# Mutating a nanobody against a *Ferrimicrobium* signal peptidase

A tryptophan set in a loop, with a second tryptophan on a strand and several serines nearby, marks this site on an S26 family signal peptidase from *Ferrimicrobium* sp. The binder is a nanobody (VHH). All structures and binding outcomes here come from computation, and none has been measured.

Target sequence: MRRRARLALSLPSLVMASGALAWAMVQRYEVVGDSMCPTLTHGDRLLVLKWRWVPVGRILVLQDSHSDDPFIKRLVRRSHSSIWVEGDNSLGSTDSRQLGWFSNKSVVGWAIYRYYPSSRAGSLIGE

Starting nanobody: EVQLVESGGGLVQPGGSLRLSCTASGMTYKIQSMGWYRQAPGNQRELAATITSDGDTEYADSVKGRFTISRDKNTVYLQMNSLKPEDTAVYYCHLALLDDDDVYERYWGQGTQVTVSS

Residues are numbered sequentially along each chain, not by an antibody scheme. At the start, the binder's CDR2 loop meets target Arg77, Ser79, His80, Trp84 and Trp101, CDR1 reaches Ser82, and CDR3 lies along the target's Leu99 to Lys105 stretch. Each candidate is compared with its parent, the best design so far.

## Candidate 1: p.Asp56Ser and p.Arg106Ile

With p.Asp56Ser in CDR2 and p.Arg106Ile in CDR3, computed binding goes down sharply. In the parent, Asp56 hydrogen-bonds to target Ser79, and Arg106 to the backbone of target Leu99 and Trp101. An isoleucine side chain cannot form such bonds, but the candidate cannot be placed reliably on the target, so its contacts are unknown and neither mutation can be singled out. Both are dropped.

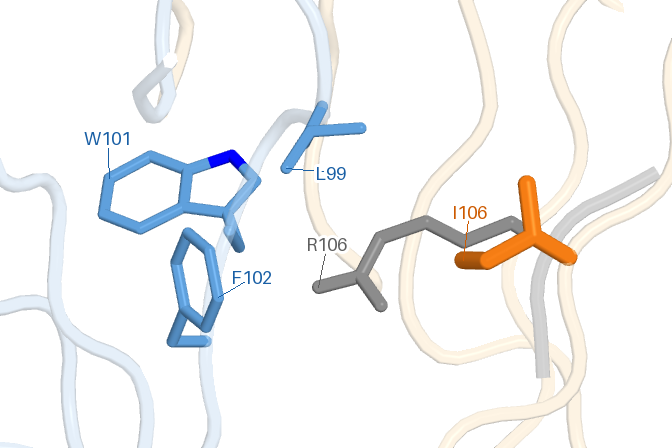
Mutation p.Arg106Ile is overlaid on the parent's pose, with the old side chain gray, the new one orange, and target Leu99, Trp101 and Phe102 blue. In every panel, a dashed line is a polar contact in that particular model; the text follows the consensus of the predictions, so the two can differ.

## Candidate 2: p.Tyr104Thr

The CDR3 mutation p.Tyr104Thr leaves computed binding about level, and the parent stays. Tyrosine hydrogen-bonds to target Ser82 and lies against Trp101, Phe102 and Ser103, whereas threonine only grazes the site. In CDR1, Gln32 gains a bond to the backbone of target Phe102 and Ser33 meets Trp101, which may offset the missing ring.

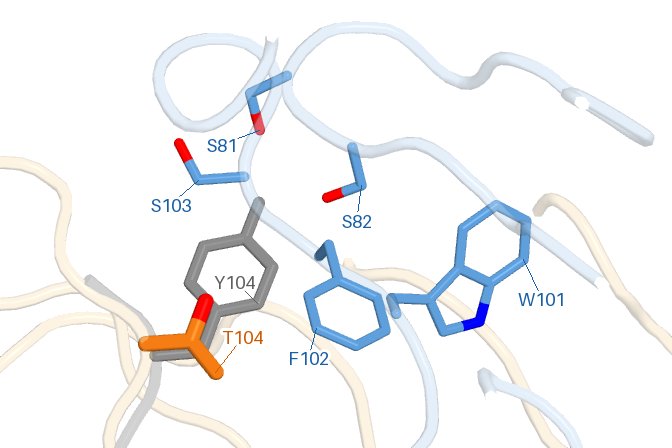
Mutation p.Tyr104Thr is shown with target Ser82, Trp101, Phe102 and Ser103.

## Candidate 3: p.Asp54Gly

In CDR2, p.Asp54Gly is predicted to destabilize the complex. Aspartate rests against target His80 and hydrogen-bonds to it, while glycine keeps no lasting contact. The lost bond, and perhaps a more flexible loop, could explain the cost. Asp54 is retained.

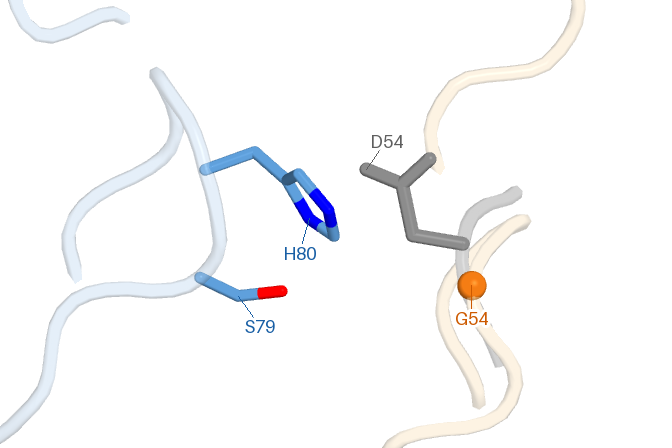
Mutation p.Asp54Gly appears beside target Ser79 and His80.

## Candidate 4: p.Gln32Asn and p.Tyr104Val

Combining p.Gln32Asn in CDR1 with p.Tyr104Val is expected to hurt binding. The shorter amide preserves the hydrogen bond to target Ser82, but valine keeps only target Ser103 among the tyrosine's partners. Since threonine is tolerated at 104, ring loss alone seems an insufficient explanation. Neither mutation is kept.

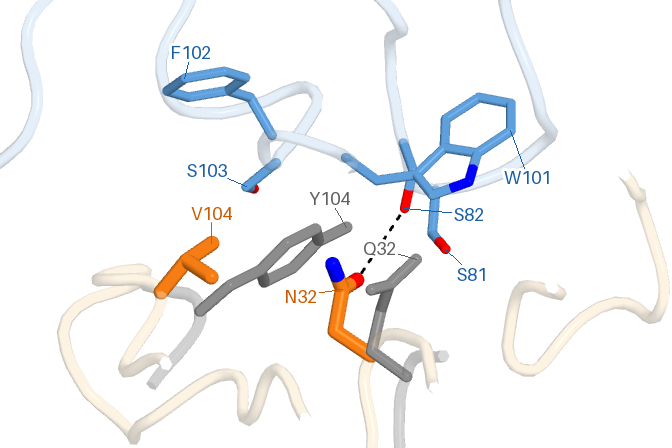
Mutations p.Gln32Asn and p.Tyr104Val are drawn with target Ser82, Trp101 and Ser103.

## Candidate 5: p.Gln32Leu

Computed binding goes up with p.Gln32Leu. This CDR1 position trades its hydrogen bond to target Ser82 for packing against Ser103. Binder Ser33 also gains contact with target Trp101, and framework Tyr37 with Arg97 and Gly100, although CDR3 gives up some contacts. An amide must shed water to bond at an interface, so a nonpolar side chain may be cheaper to bury here. This candidate becomes the parent.

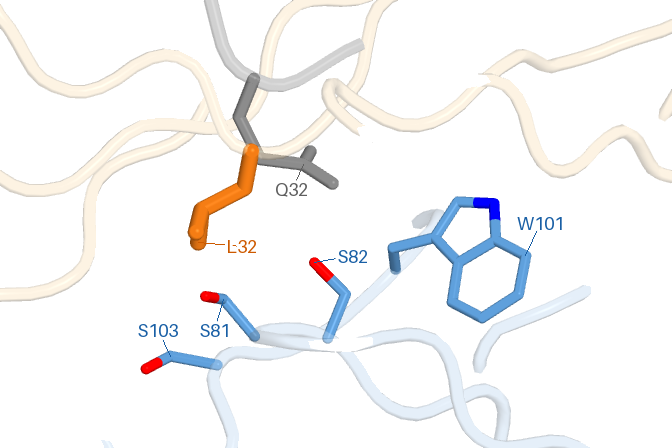
Mutation p.Gln32Leu is shown among target Ser81, Ser82, Trp101 and Ser103.

## Candidate 6: p.Leu98His

The CDR3 mutation p.Leu98His is predicted to destabilize the complex greatly. Leucine leans on target Lys105, while histidine finds no stable partner, and binder Thr52 loses its packing against target Ser79. Leucine probably suits the hydrocarbon stem of the lysine better than a polar ring does. The parent stands.

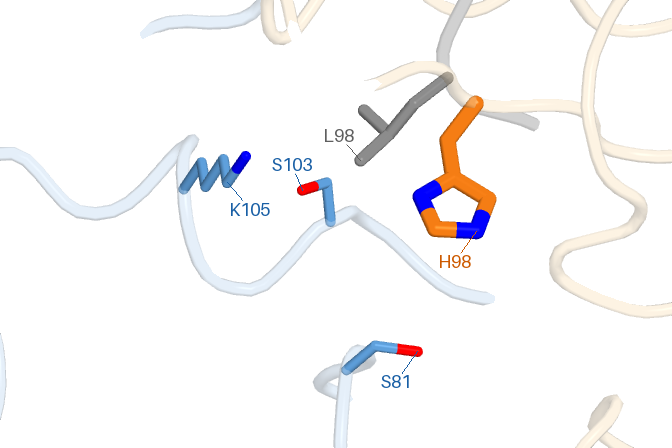
Mutation p.Leu98His appears with target Ser81, Ser103 and Lys105.

## Candidate 7: p.Asp54Gly

When p.Asp54Gly is made in the Leu32 parent, computed binding again goes down. Here the aspartate hydrogen-bonds to target Ser79 and the His80 backbone, whereas glycine merely brushes His80. The same result in two backgrounds suggests that this side chain helps hold CDR2 against the target loop, and it stays.

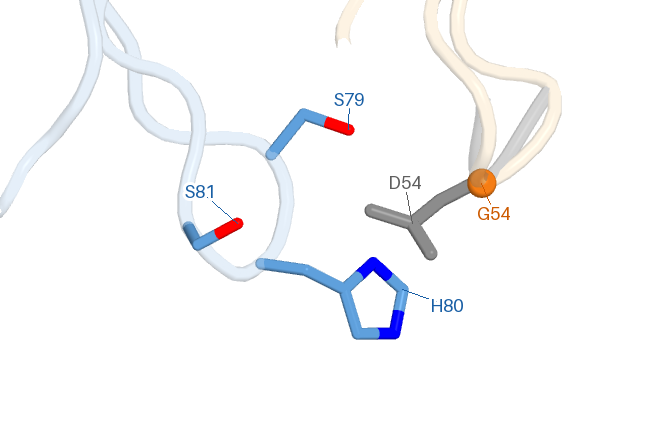
Mutation p.Asp54Gly is drawn beside target Ser79, His80 and Ser81.

## Candidate 8: p.Asp54Glu and p.Tyr104His

Together, p.Asp54Glu and p.Tyr104His are expected to hurt, and are discarded. Glutamate keeps the aspartate's bonds and adds others to target Ser81. Histidine loses the tyrosine's broad packing, including that against target Trp101 and Phe102, and its backbone bonds to target His66 instead of Ser65. Either mutation could be responsible, but added hydrogen bonds evidently do not ensure a better prediction.

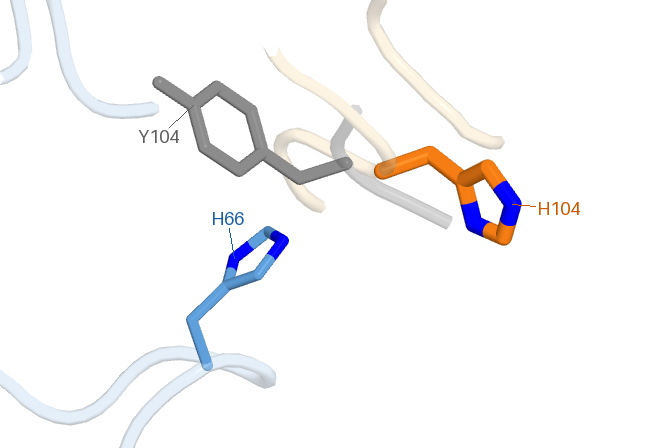
Mutation p.Tyr104His is shown near target His66, with the parent overlaid on the new pose.

## Candidate 9: p.Thr52Asn and p.Tyr104Thr

The pair p.Thr52Asn and p.Tyr104Thr is predicted to stabilize the complex. In CDR2, Asn52 still touches target Trp101 and now hydrogen-bonds to Ser82 as well as Ser79, as suits an amide that can both donate and accept. Thr104 keeps only the backbone bond to target Ser65. Its neutral result in candidate 2 hints that Asn52 supplies the gain, but that was a different parent. Both mutations are carried forward.

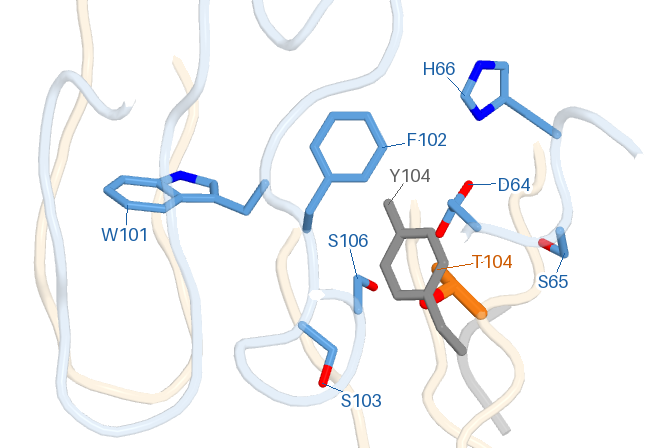
Mutation p.Tyr104Thr appears with target Asp64, Ser65, His66, Trp101, Phe102 and Ser103.

## Candidate 10: p.Leu32Asn and p.Thr104Val

Computed binding goes down steeply with p.Leu32Asn and p.Thr104Val. Leu32 fits against target Ser82, Phe102 and Ser103, while asparagine, similar in size but polar, hardly reaches the surface. At binder position 104, the backbone bond moves from target Ser65 to His66. Lost CDR1 packing is a plausible cause, though the two effects cannot be separated. The parent is kept.

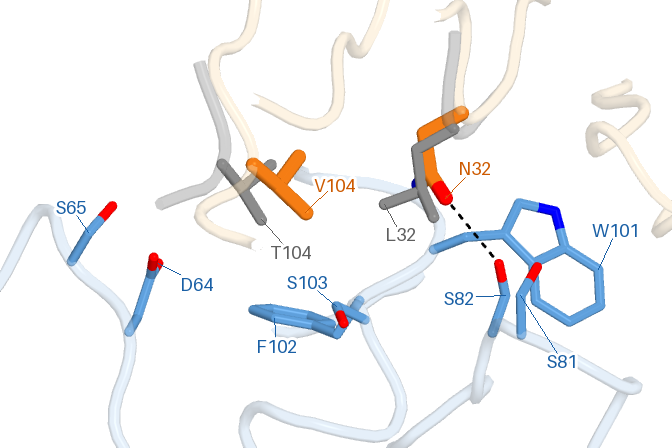
Mutations p.Leu32Asn and p.Thr104Val are shown with target Ser65, Ser82, Phe102 and Ser103.

## Candidate 11: p.Thr28Ile

In CDR1, p.Thr28Ile is expected to make little difference, and it is not adopted. Neither side chain holds a contact with the target, which probably explains the indifference, although binder Leu98 slips away from target Ser103.

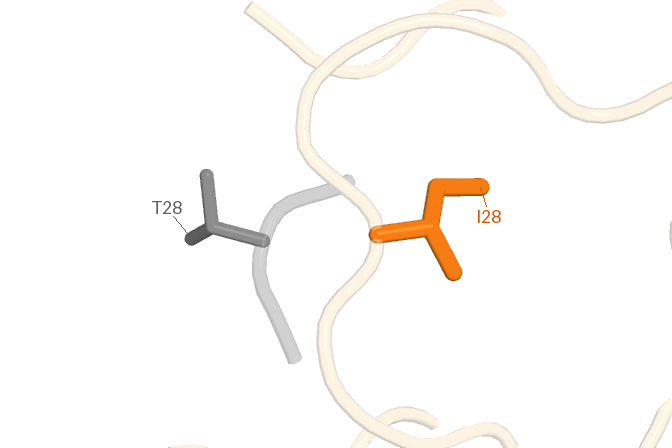
Mutation p.Thr28Ile is shown with no target residue near enough to draw.

## Candidate 12: p.Glu58Met and p.Glu105Tyr

Making p.Glu58Met in CDR2 and p.Glu105Tyr in CDR3 is expected to help. Methionine gives up the glutamate's salt bridge with target Arg77 but remains against Trp84 and Trp101, and binder Thr50 gains a hydrogen bond to Trp101. A flexible, sulfur-containing chain plausibly suits these aromatic rings better than a carboxylate. Binder position 105 has no persistent contact before or after, though an indirect contribution remains possible. Both mutations enter the parent.

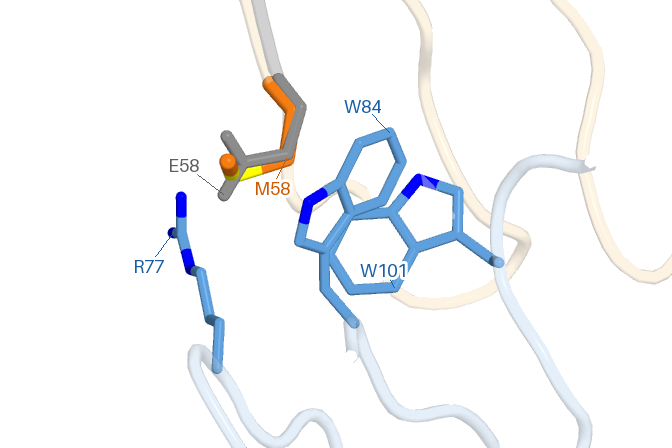
Mutation p.Glu58Met is drawn with target Arg77, Trp84 and Trp101.

## Candidate 13: p.Met58Gly and p.Leu98Val

With p.Met58Gly and p.Leu98Val, the complex is predicted to be strongly destabilized. Glycine has no side chain to lay against the target tryptophans, and valine only skims target Ser103, where leucine sits snugly. Binder Asp56 also loses its salt bridge with target Arg77. Both truncations may leave gaps in the interface, and neither is retained.

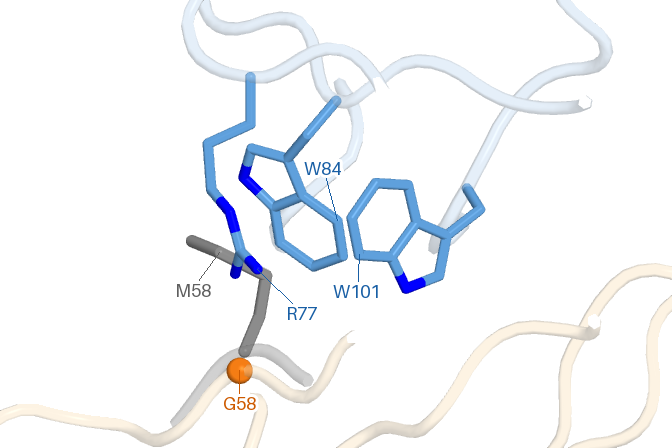
Mutation p.Met58Gly appears beside target Arg77, Trp84 and Trp101.

## Candidate 14: p.Thr50Ile

Computed binding is essentially unchanged by p.Thr50Ile in CDR2. Isoleucine contacts target Trp84 and Trp101 as threonine does, but without the hydrogen bond to Trp101. Packing may matter more than that bond, or a new bond from binder Ser53 to target Ser81 may compensate. The parent keeps Thr50.

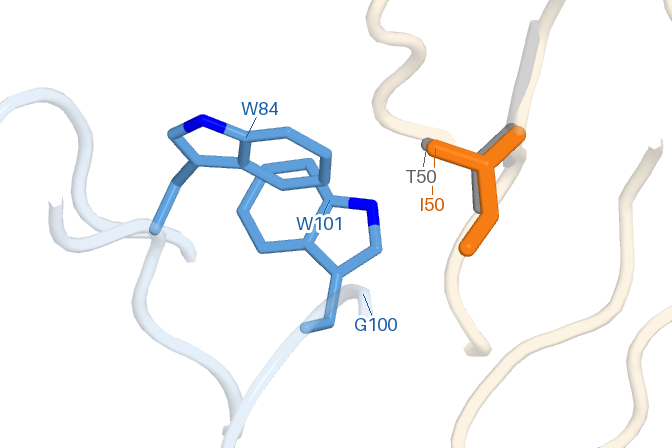
Mutation p.Thr50Ile is shown with target Trp84, Gly100 and Trp101.

## Candidate 15: p.Ser33Val

The CDR1 mutation p.Ser33Val is expected to hurt badly, and is rejected. Both residues touch target Trp101, but binder Leu32 loses its packing against target Phe102, as does binder Asp56 against Arg77. A branched side chain may crowd this spot, although these modest changes do not explain so large a drop.

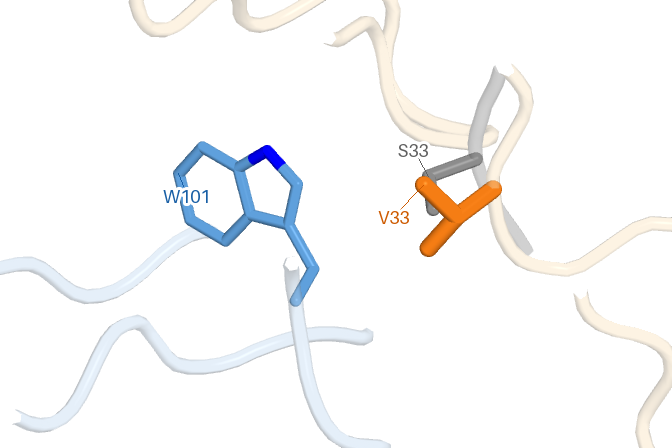
Mutation p.Ser33Val is drawn next to target Trp101.

## Candidate 16: p.Asn52Leu and p.Thr104Ser

With p.Asn52Leu and p.Thr104Ser, computed binding goes far down. Leucine still meets target Trp101 but cannot make the amide's bonds to Ser79 and Ser82. The backbone of Ser104 bonds to target His66 in place of Ser65, and binder Leu32 leaves target Phe102 and Ser103. Unpaired target hydroxyls could be costly, but neither mutation is tested alone. The parent stays.

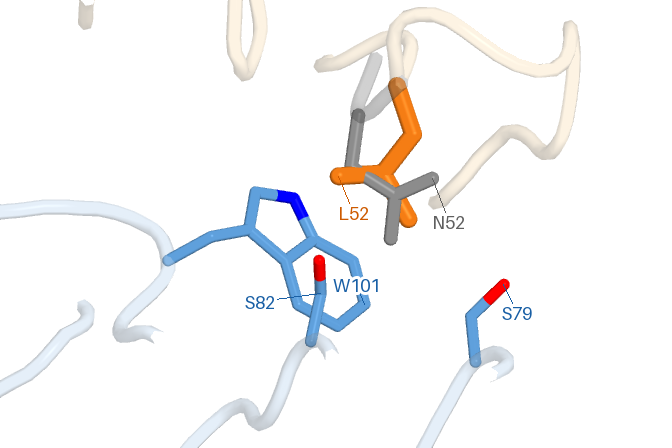
Mutation p.Asn52Leu appears with target Ser79, Ser82 and Trp101.

## The combined mutations and what the target favors

The best design is candidate 12, which carries p.Gln32Leu, p.Thr52Asn, p.Glu58Met, p.Tyr104Thr and p.Glu105Tyr. Its computed binding is far above that of the starting nanobody, and its interface is modelled with confidence.

Final sequence: EVQLVESGGGLVQPGGSLRLSCTASGMTYKILSMGWYRQAPGNQRELAATINSDGDTMYADSVKGRFTISRDKNTVYLQMNSLKPEDTAVYYCHLALLDDDDVTYRYWGQGTQVTVSS

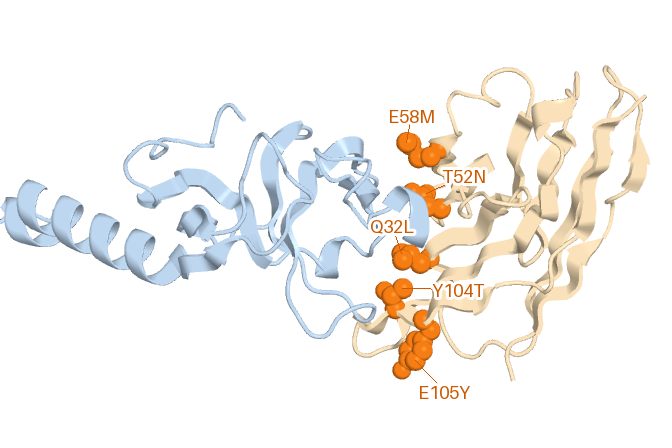
The whole complex is shown with the target pale blue, the binder pale orange, and side chains that differ from the start as orange spheres.

The predictions favor a binder that covers target Trp84 and Trp101 with uncharged side chains: methionine at 58, threonine or isoleucine at 50, and a small serine at 33. They also favor leucines at binder positions 32 and 98, which together meet target Phe102 and Ser103. The target's Ser79 to Ser82 loop instead suits polar partners, supplied by binder Asn52, Asp54 and Asp56, the last also pairing with target Arg77.

Around these, binder Tyr37 bonds to the target backbone, while binder Asp102 and Arg106 form salt bridges with target Lys105 and Asp64, respectively. None of the three is tested on its own. Binder position 104 needs no aromatic ring, and threonine serves, with its backbone bonded to target Ser65.

The predictions argue against glycine at 54, valine at 33 and histidine at 98. Less certainly, because the evidence comes from paired mutations, they disfavor asparagine at 32, leucine at 52, glycine at 58, and removing Asp56 and Arg106 together.